# A nanobody against a helix-turn-helix protein

The target was a helix-turn-helix domain-containing protein from the Terrabacteria group.

Target sequence: MTGALATQVRRLSSDLSLSQEELAALVGTSARTVARWAAGEASPQRLARQRLLELFAVGERLKNVLKPEDANLWIFTPNRLLEYDTPAERIGKGQFRDVLALIEALAEGVVL

Starting nanobody, numbered sequentially along the chain: QVQLVESGGGLVQAGGSLRLSCAASGYTDSIVAMGWFRQAPGKEREGVAAMSRSTGTTLYADSVKGRFTISRDKGKNTVYLQMDSLKPEDTATYYCAAVGRTSSGTFKSQWGQGTQVTVSS

Computed backbone of the complex, before any changes:
């Protein structure tokens, strides 16, 4: 179990060019905890696990549209279609549906 | 908290150039990205250019690609927008934005007061 999760965490970080600090902030935990997940040394508890699974879904959609460095920048840039929140702000509030819908618009060519 | 100060706006004829600056101060280590937005009267504020603080990766609006260039100083806390081949359509208030991580684990944008760019035909 922890090995499969650790692989998904590392893949997410690579696909979205996320530092451990950035991923921790998106999930609402510490960089040390993310490092332990990535190493297979710990498993997330229920709330963090739920957020992480939703973030995996975001990452899978986004990697098909943007290269890792572009995806990272996009996540942290205010977006008109989010009323000038960033995707990161919406993720931090647990509003993953808004971000998933925005990625579908992004796939149609509207980057900023 | 981060404070942003824009400068470099002004009046310029079509085909001219301007360079905007945005200096960030305060808790700048929290910043993950900086960028430029603009708002013309009666229009929605739109993104112009953005830059990742950690990697220097850039994104541009299609309307400015090839004409505008975002860059930064060595300290990574000042970003510039070089605007070449200016058109009347570029007339707007230009705002600097910085996105940083908060202590509560969320991300928040901070915005400058804006600097006016007016391009006459």
């Amino acid at each position: 179990m922890t090995g499969a999760l650790a692989t998904q965490v590392r893949r997410l970080s690579s696909d979205l060019s996320l530092s451990q600090e950035e991923l921790a902030a998106l999930v609402g935990t510490s960089a040390r905890t993310v490092a332990r997940w990535a190493a297979g040394e710990a498993s997330p508890q229920r709330l963090a696990r739920q957020r992480l699974l939703e973030l995996f879904a975001v990452g899978e959609r986004l990697k098909n549209v943007l290269k890792p460095e572009d995806a990272n920048l996009w996540i942290f840039t205010p977006n008109r279609l989010l009323e000038y929140d960033t995707p990161a702000e919406r993720i931090g509030k647990g509003q993953f549906r808004d971000v998933l819908a925005l990625i579908e618009a992004l796939a149609e060519g509207v980057v900023l | 908290q981060v404070q942003l100060v824009e400068s470099g706006g002004g009046l310029v004829q079509a085909g001219g150039s301007l360079r905007l600056s945005c200096a960030a101060s305060g808790y700048t280590d929290s910043i993950v990205a900086m960028g430029w937005f603009r708002q013309a009267p009666g229009k929605e504020r739109e993104g112009v250019a953005a830059m990742s603080r950690s990697t220097g990766t850039t994104l541009y609006a299609d309307s400015v690609k090839g004409r505008f260039t975002i860059s930064r100083d060595k300290g990574k806390n000042t970003v510039y927008l070089q605007m070449d081949s200016l058109k009347p359509e570029d007339t707007a208030t230009y705002y600097c934005a910085a996105v940083g991580r908060t202590s509560s684990g969320t991300f928040k944008s901070q915005w400058g007061q804006g600097t006016q760019v007016t391009v006459s035909s």

All structures and effects on binding described here were predicted by computation, not measured.

## 1. D29S/R101L

With D29S/R101L, the nanobody was predicted to outperform the starting design, and it became the current lead. In CDR3, R101 had only grazed target E21 and E22, whereas leucine rested against target E21 and A25. CDR1 position 29 made no lasting contact in either form. Closer packing on the helix may have helped, although neither mutation was tested alone.

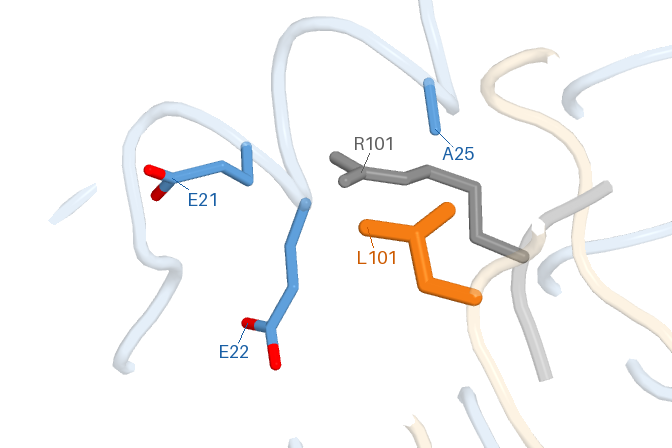
R101L beside target E21, E22 and A25, with the old side chain gray, the new one orange and target residues blue. Here and below, any dashes link polar atoms that lie close in one sampled model; only those that persist from model to model count as bonds in the text.

## 2. V32W/M51I

Mutant V32W/M51I behaved in the model as a poorer binder and was set aside. In CDR1, tryptophan kept valine's contact with target F76 and also reached E22 and A25. CDR2 residue 51 merely brushed target L73 before and after. The added contacts did not explain the decline.

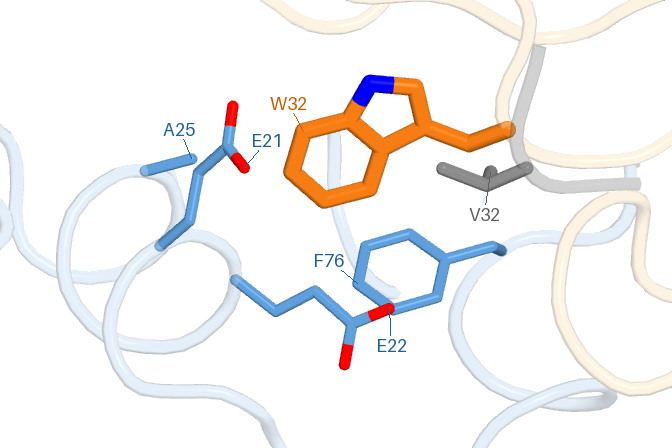
V32W with target E21, E22, A25 and F76.

## 3. V99F

The affinity of V99F was estimated to be far below that of the current lead. In CDR3, V99 had lain against target loop residues P78 and T86. With phenylalanine, the nanobody could not be placed reliably on the target, suggesting too little room for a rigid ring.

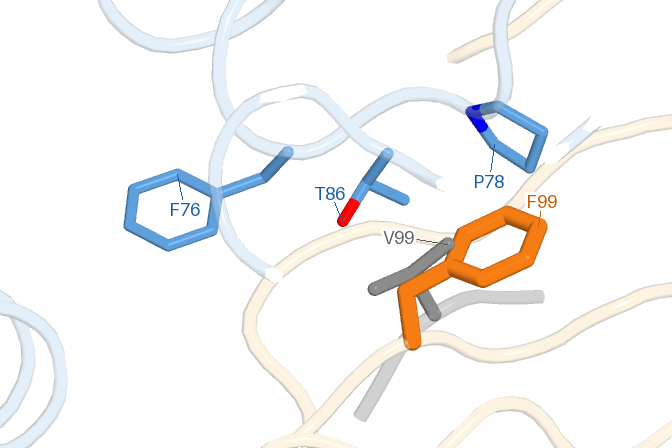
V99F with target F76, P78 and T86.

## 4. S52N/V99Q

Once S52N/V99Q was introduced, the current lead was predicted to be outperformed, and both mutations were kept. In CDR2, serine's glancing contact with target L73 gave way to a hydrogen bond from asparagine to target N72. Q99 exchanged valine's contact with target P78 for F76, stayed against T86, and hydrogen-bonded to T86 and E89.

Nearby, binder L101 gained contact with target E22, while binder F107 and S109 made new contacts with target E89. Both new amides appeared to suit their polar surroundings, though this mutant could not separate their contributions.

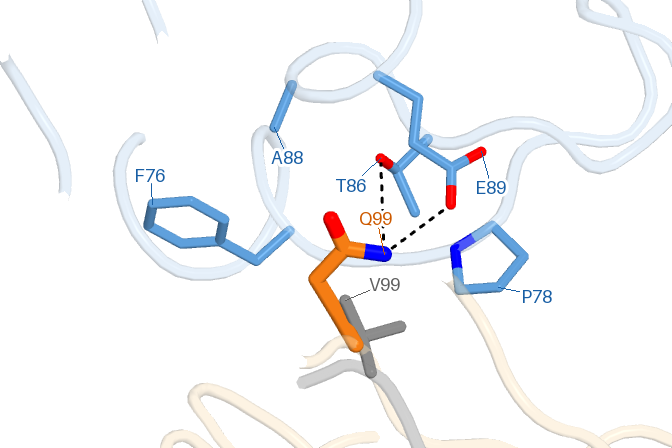
V99Q with target F76, P78, T86, A88 and E89.

## 5. S109F

S109F was modelled as a severely compromised binder and was dropped. This CDR3 serine had hydrogen-bonded to target E89 through both backbone and side chain. Phenylalanine kept the backbone bond and leaned on target P78 and T86, but lacked the hydroxyl. Binder Q99 also lost its bond to E89, and binder A50 and L101 lost some packing. The ring apparently disturbed more than it supplied.

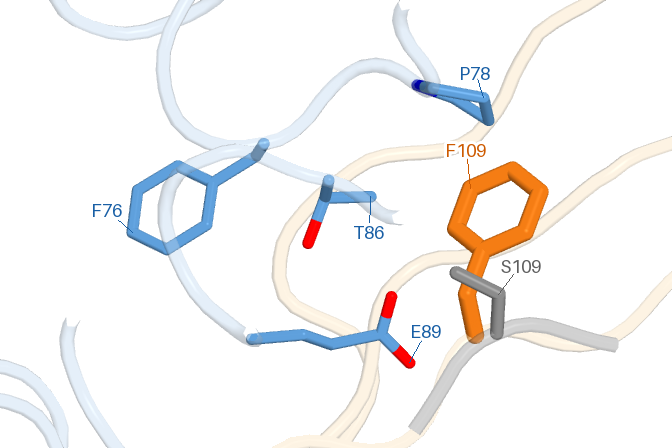
S109F with target F76, P78, T86 and E89.

## 6. N52T/F107Y

Estimated affinity for N52T/F107Y was far lower than for the current lead. N52 had bonded to target N72, while F107, in CDR3, had nestled among target helix residues E22, A25, L26, F76, A88 and E89. No dependable binding arrangement emerged for the mutant, and the loss could not be assigned to either mutation.

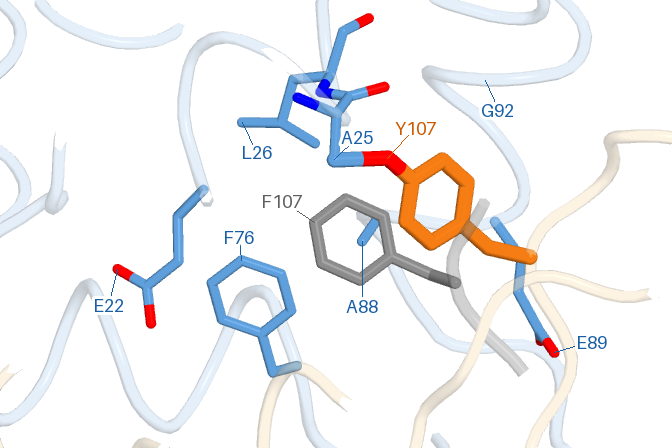
F107Y with target E22, A25, L26, F76, A88 and E89.

## 7. L59Y/F107E

Against L59Y/F107E, the current lead was expected to remain by far the better binder. In CDR2, L59 had touched target D70, L73 and V111. The mutant shifted on the target, and neither new residue held a steady contact. Glutamate was plausibly unsuited to the largely nonpolar site of F107, flanked by acidic target E22 and E89, but Y59 may also have contributed.

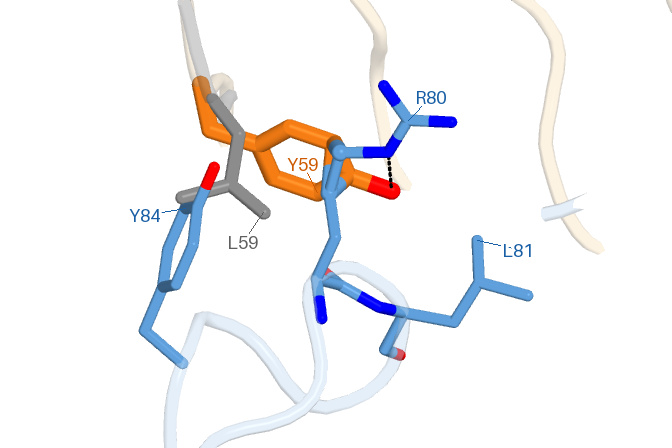
L59Y with target R80, L81 and Y84, the earlier binder overlaid on the mutant's pose.

## 8. V32W/L101R

V32W/L101R behaved computationally as a much weaker binder and was discarded. W32 again reached target E22 and A25 as well as F76. Arginine gave up leucine's contacts with target E21 and E22 and touched A25, forming no salt bridge despite its acidic neighbors. Binder F107 lost contact with target E22, and Q99 its bond to target E89. The bulky newcomers may have competed for the same stretch of helix.

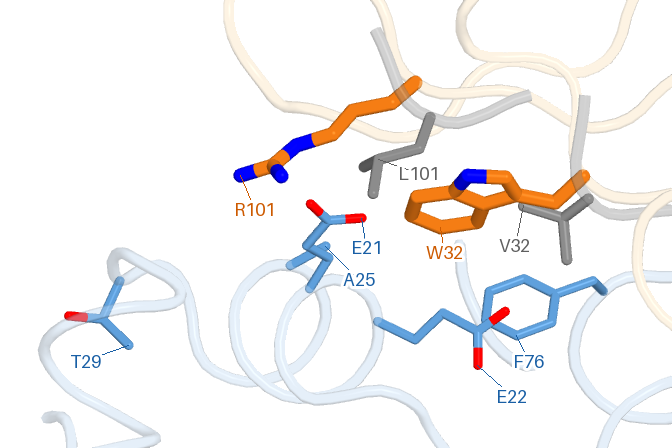
V32W/L101R with target E21, E22, A25, T29 and F76.

## 9. M51Q/Q99K

The affinity of M51Q/Q99K was computed to fall far short of the current lead's. M51 had scarcely met the target, whereas Q99 had bonded to target T86 and E89. The mutant gave no trustworthy complex. Lysine cannot accept hydrogen bonds as an amide can, which may have mattered, but M51Q could also have unsettled the nanobody itself.

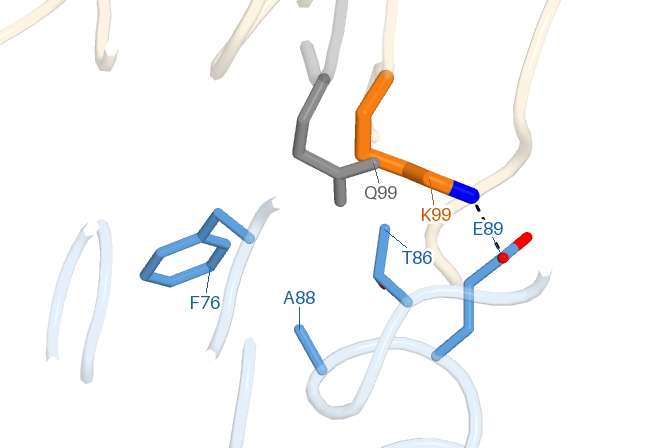
Q99K with target F76, T86, A88 and E89.

## 10. L101F

With L101F, the nanobody was predicted to bind far less well than the current lead. Leucine had lain along target E21 and E22, but the mutant's placement was too uncertain to assign contacts. A rigid aromatic ring may have fitted this helix surface less readily than an aliphatic chain.

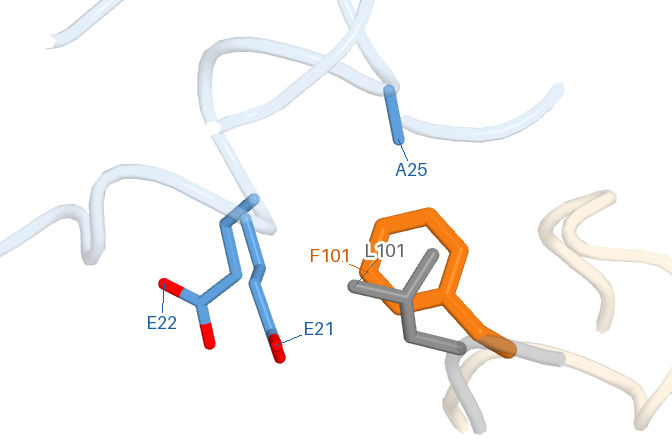
L101F with target E21, E22 and A25, the mutant overlaid on the earlier design's pose.

## 11. Q99F

Q99F was modelled as a greatly weakened binder and was rejected. It removed the amide that had bonded to target T86 and E89, and no convincing complex remained. Phenylalanine had now fared badly in place of both valine and glutamine, which pointed to bulk as well as lost hydrogen bonds.

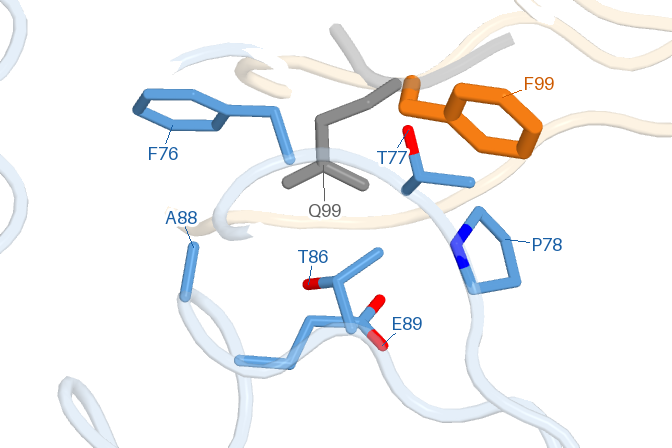
Q99F with target F76, T77, P78, T86, A88 and E89.

## 12. G100L

The affinity of G100L was estimated to exceed that of the current lead, and the mutation was carried forward. Neither glycine nor leucine at this CDR3 position touched the target consistently, so contacts did not explain the gain. Replacing a flexible glycine might have steadied the loop between binder Q99 and L101.

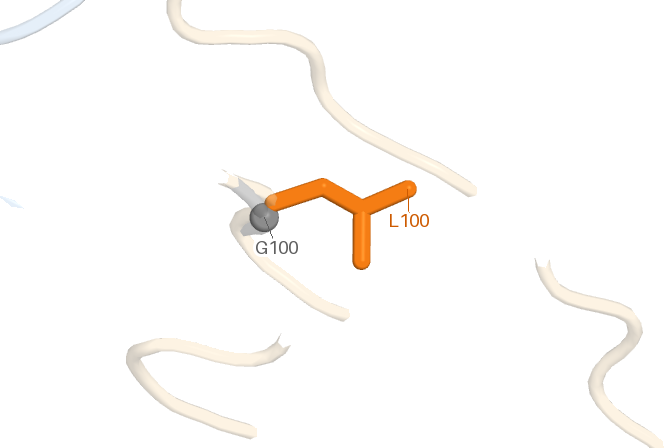
G100L, with no target residue near enough to be drawn.

## 13. L101M/F107L

With L101M/F107L, the current lead was predicted to be roughly matched, and it stayed in place. M101 kept leucine's contacts with target E21 and E22 and added A25. L107 retained only target A25 and A88 from the ring's broad footprint, while binder L59 gained target W74 and V111. Either a smaller hydrophobic residue sufficed at 107, or gains elsewhere offset its cost.

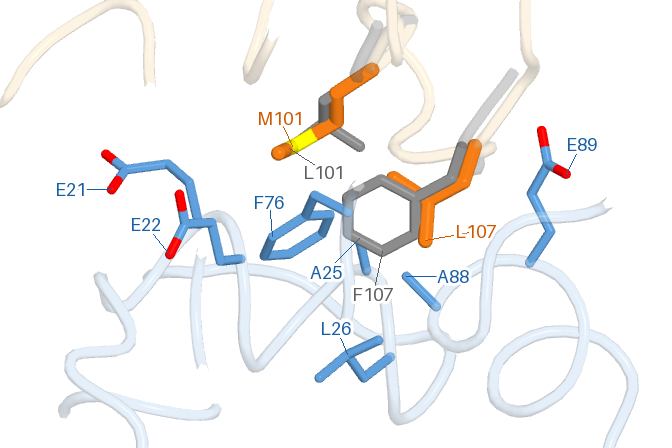
L101M/F107L with target E21, E22, A25, L26, F76, A88 and E89.

## 14. A33F

A33F behaved in the model as a weaker binder and was not kept. In CDR1, alanine had only skimmed target L73 and F76, whereas phenylalanine pressed against F76, T77 and P78. The contacts gave no clear cause, though this part of the interface may have favored a small residue.

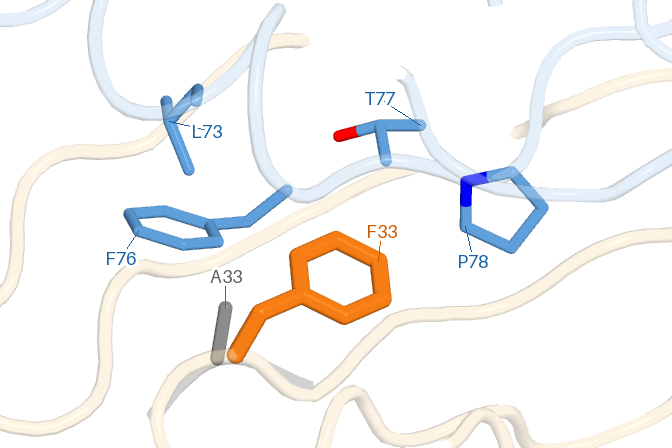
A33F with target L73, F76, T77 and P78.

## 15. Q99V

Estimated affinity for the reversion Q99V was lower than for the current lead. Valine returned to target P78 and stayed against T86, but lost the F76 contact and the hydrogen bonds to T86 and E89. Binder S109 also lost its backbone bond to target E89. This single mutation isolated the advantage of glutamine, which probably lay in its reach and polar tip.

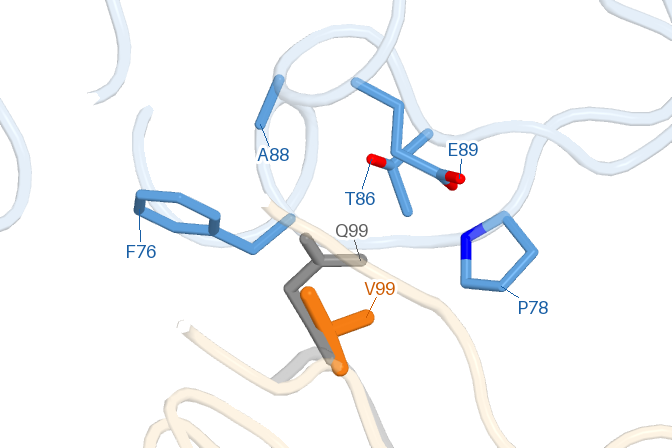
Q99V with target F76, P78, T86, A88 and E89.

## 16. F107W

Against F107W, the current lead was expected to remain the better binder. Tryptophan touched the same target residues as phenylalanine, including A25, L26, F76 and A88, so no lost partner accounted for the difference. The larger indole perhaps fitted the site less comfortably.

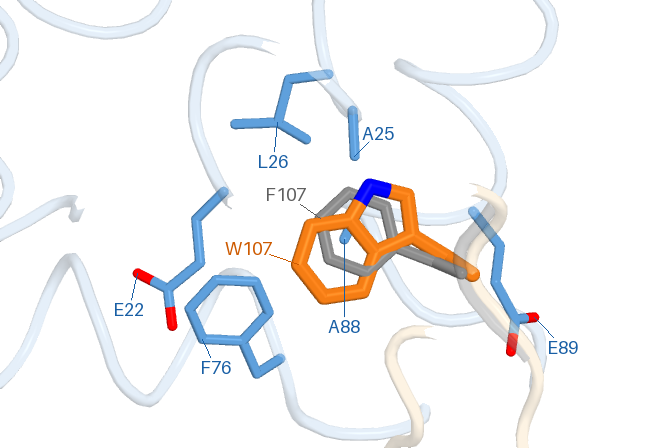
F107W with target E22, A25, L26, F76, A88 and E89.

## 17. F107N

F107N was modelled as a far poorer binder and was dropped. Asparagine stayed against target A88 and E89 but no longer reached E22, A25, L26 or F76. Binder Q99 lost its bond to target E89, and framework E44 its packing against target R80. A short polar side chain seemed unable to cover the nonpolar patch beneath the ring.

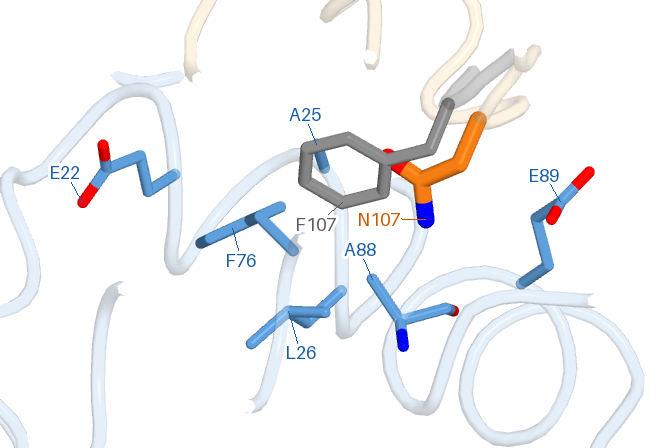
F107N with target E22, A25, L26, F76, A88 and E89.

## 18. S109T

The affinity of S109T was estimated to be close to that of the current lead, which was retained. Threonine, also bearing a hydroxyl, preserved serine's backbone and side-chain bonds to target E89. Binder Q99 lost its own bond to E89 at no evident cost, suggesting that this bond alone was not decisive.

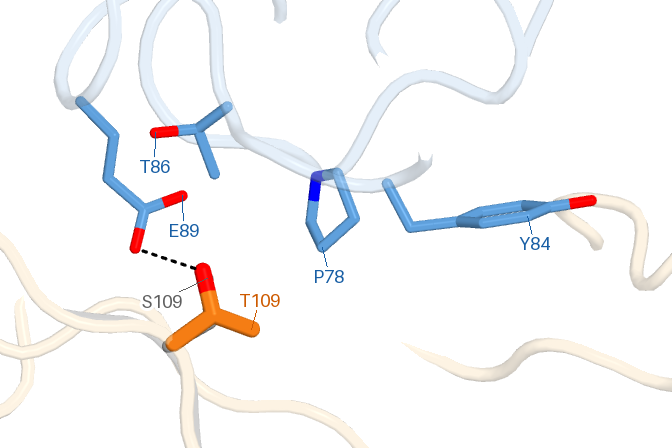
S109T with target P78, Y84, T86 and E89.

## 19. Q99G/F107Y

With Q99G/F107Y, the nanobody was predicted to trail the current lead. Tyrosine kept most of phenylalanine's packing and hydrogen-bonded to the backbone of target E22. Glycine, however, surrendered glutamine's bonds and hardly reached the target, and binder S109 lost its bonds to target E89. Loss of this polar network was a plausible cause, although neither mutation was isolated.

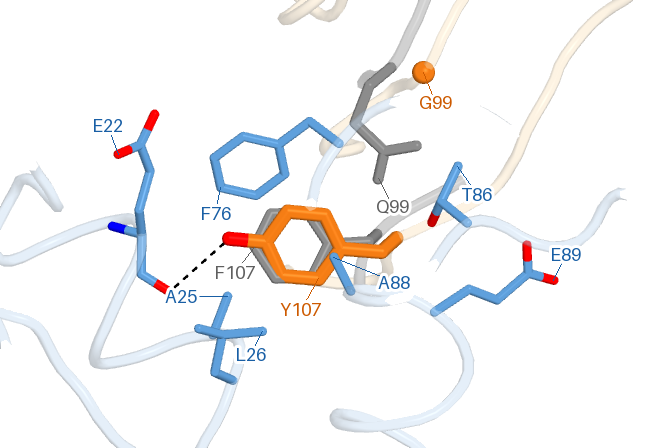
Q99G/F107Y with target E22, A25, L26, F76, T86, A88 and E89.

## The final design and the target's preferences

The best design was mutant 12, which carried D29S/S52N/V99Q/G100L/R101L. It was predicted to bind far better than the starting nanobody, and its interface was modelled with confidence.

Final sequence: QVQLVESGGGLVQAGGSLRLSCAASGYTSSIVAMGWFRQAPGKEREGVAAMNRSTGTTLYADSVKGRFTISRDKGKNTVYLQMDSLKPEDTATYYCAAQLLTSSGTFKSQWGQGTQVTVSS

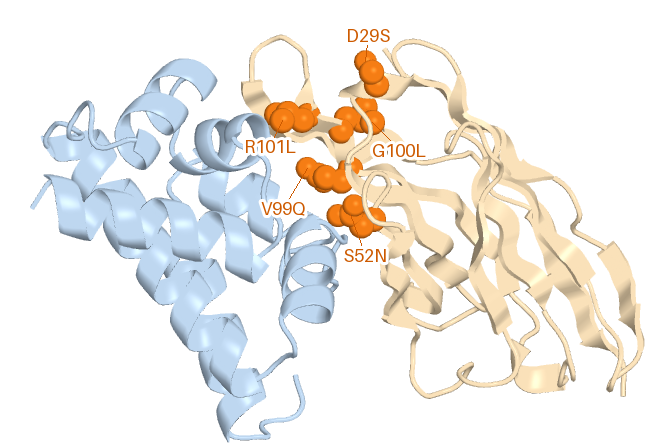
The final complex, with the target pale blue, the nanobody pale orange and side chains that differ from the start as orange spheres.

The predictions favored a CDR3 that combined hydrophobic packing with hydrogen bonding. Phenylalanine at binder position 107 covered the target patch around A25, L26, F76 and A88, with leucine tolerated alongside L101M. Glutamine at 99 bonded to target T86 and E89, and serine or threonine at 109 also engaged E89. An aliphatic residue at 101 suited the target helix at E21 and E22, while leucine was preferred to glycine at 100 despite making no steady contact.

Around this core, binder V32 met target F76, N52 bonded to target N72, and T57 and L59 lay along target E69, D70 and L73. Framework F37 and W111 rested on target P78, E44 formed a salt bridge with target R80, and R45 engaged target Y84, though these framework positions were never varied.

The predictions disfavored phenylalanine at binder positions 33, 99, 101 and 109, and both tryptophan and asparagine at 107. Tryptophan at 32 and charged residues at 99, 101 or 107 also fared poorly, but were introduced only in paired mutations. On this target, side chains of suitable size and polarity were favored over those that simply touched more surface.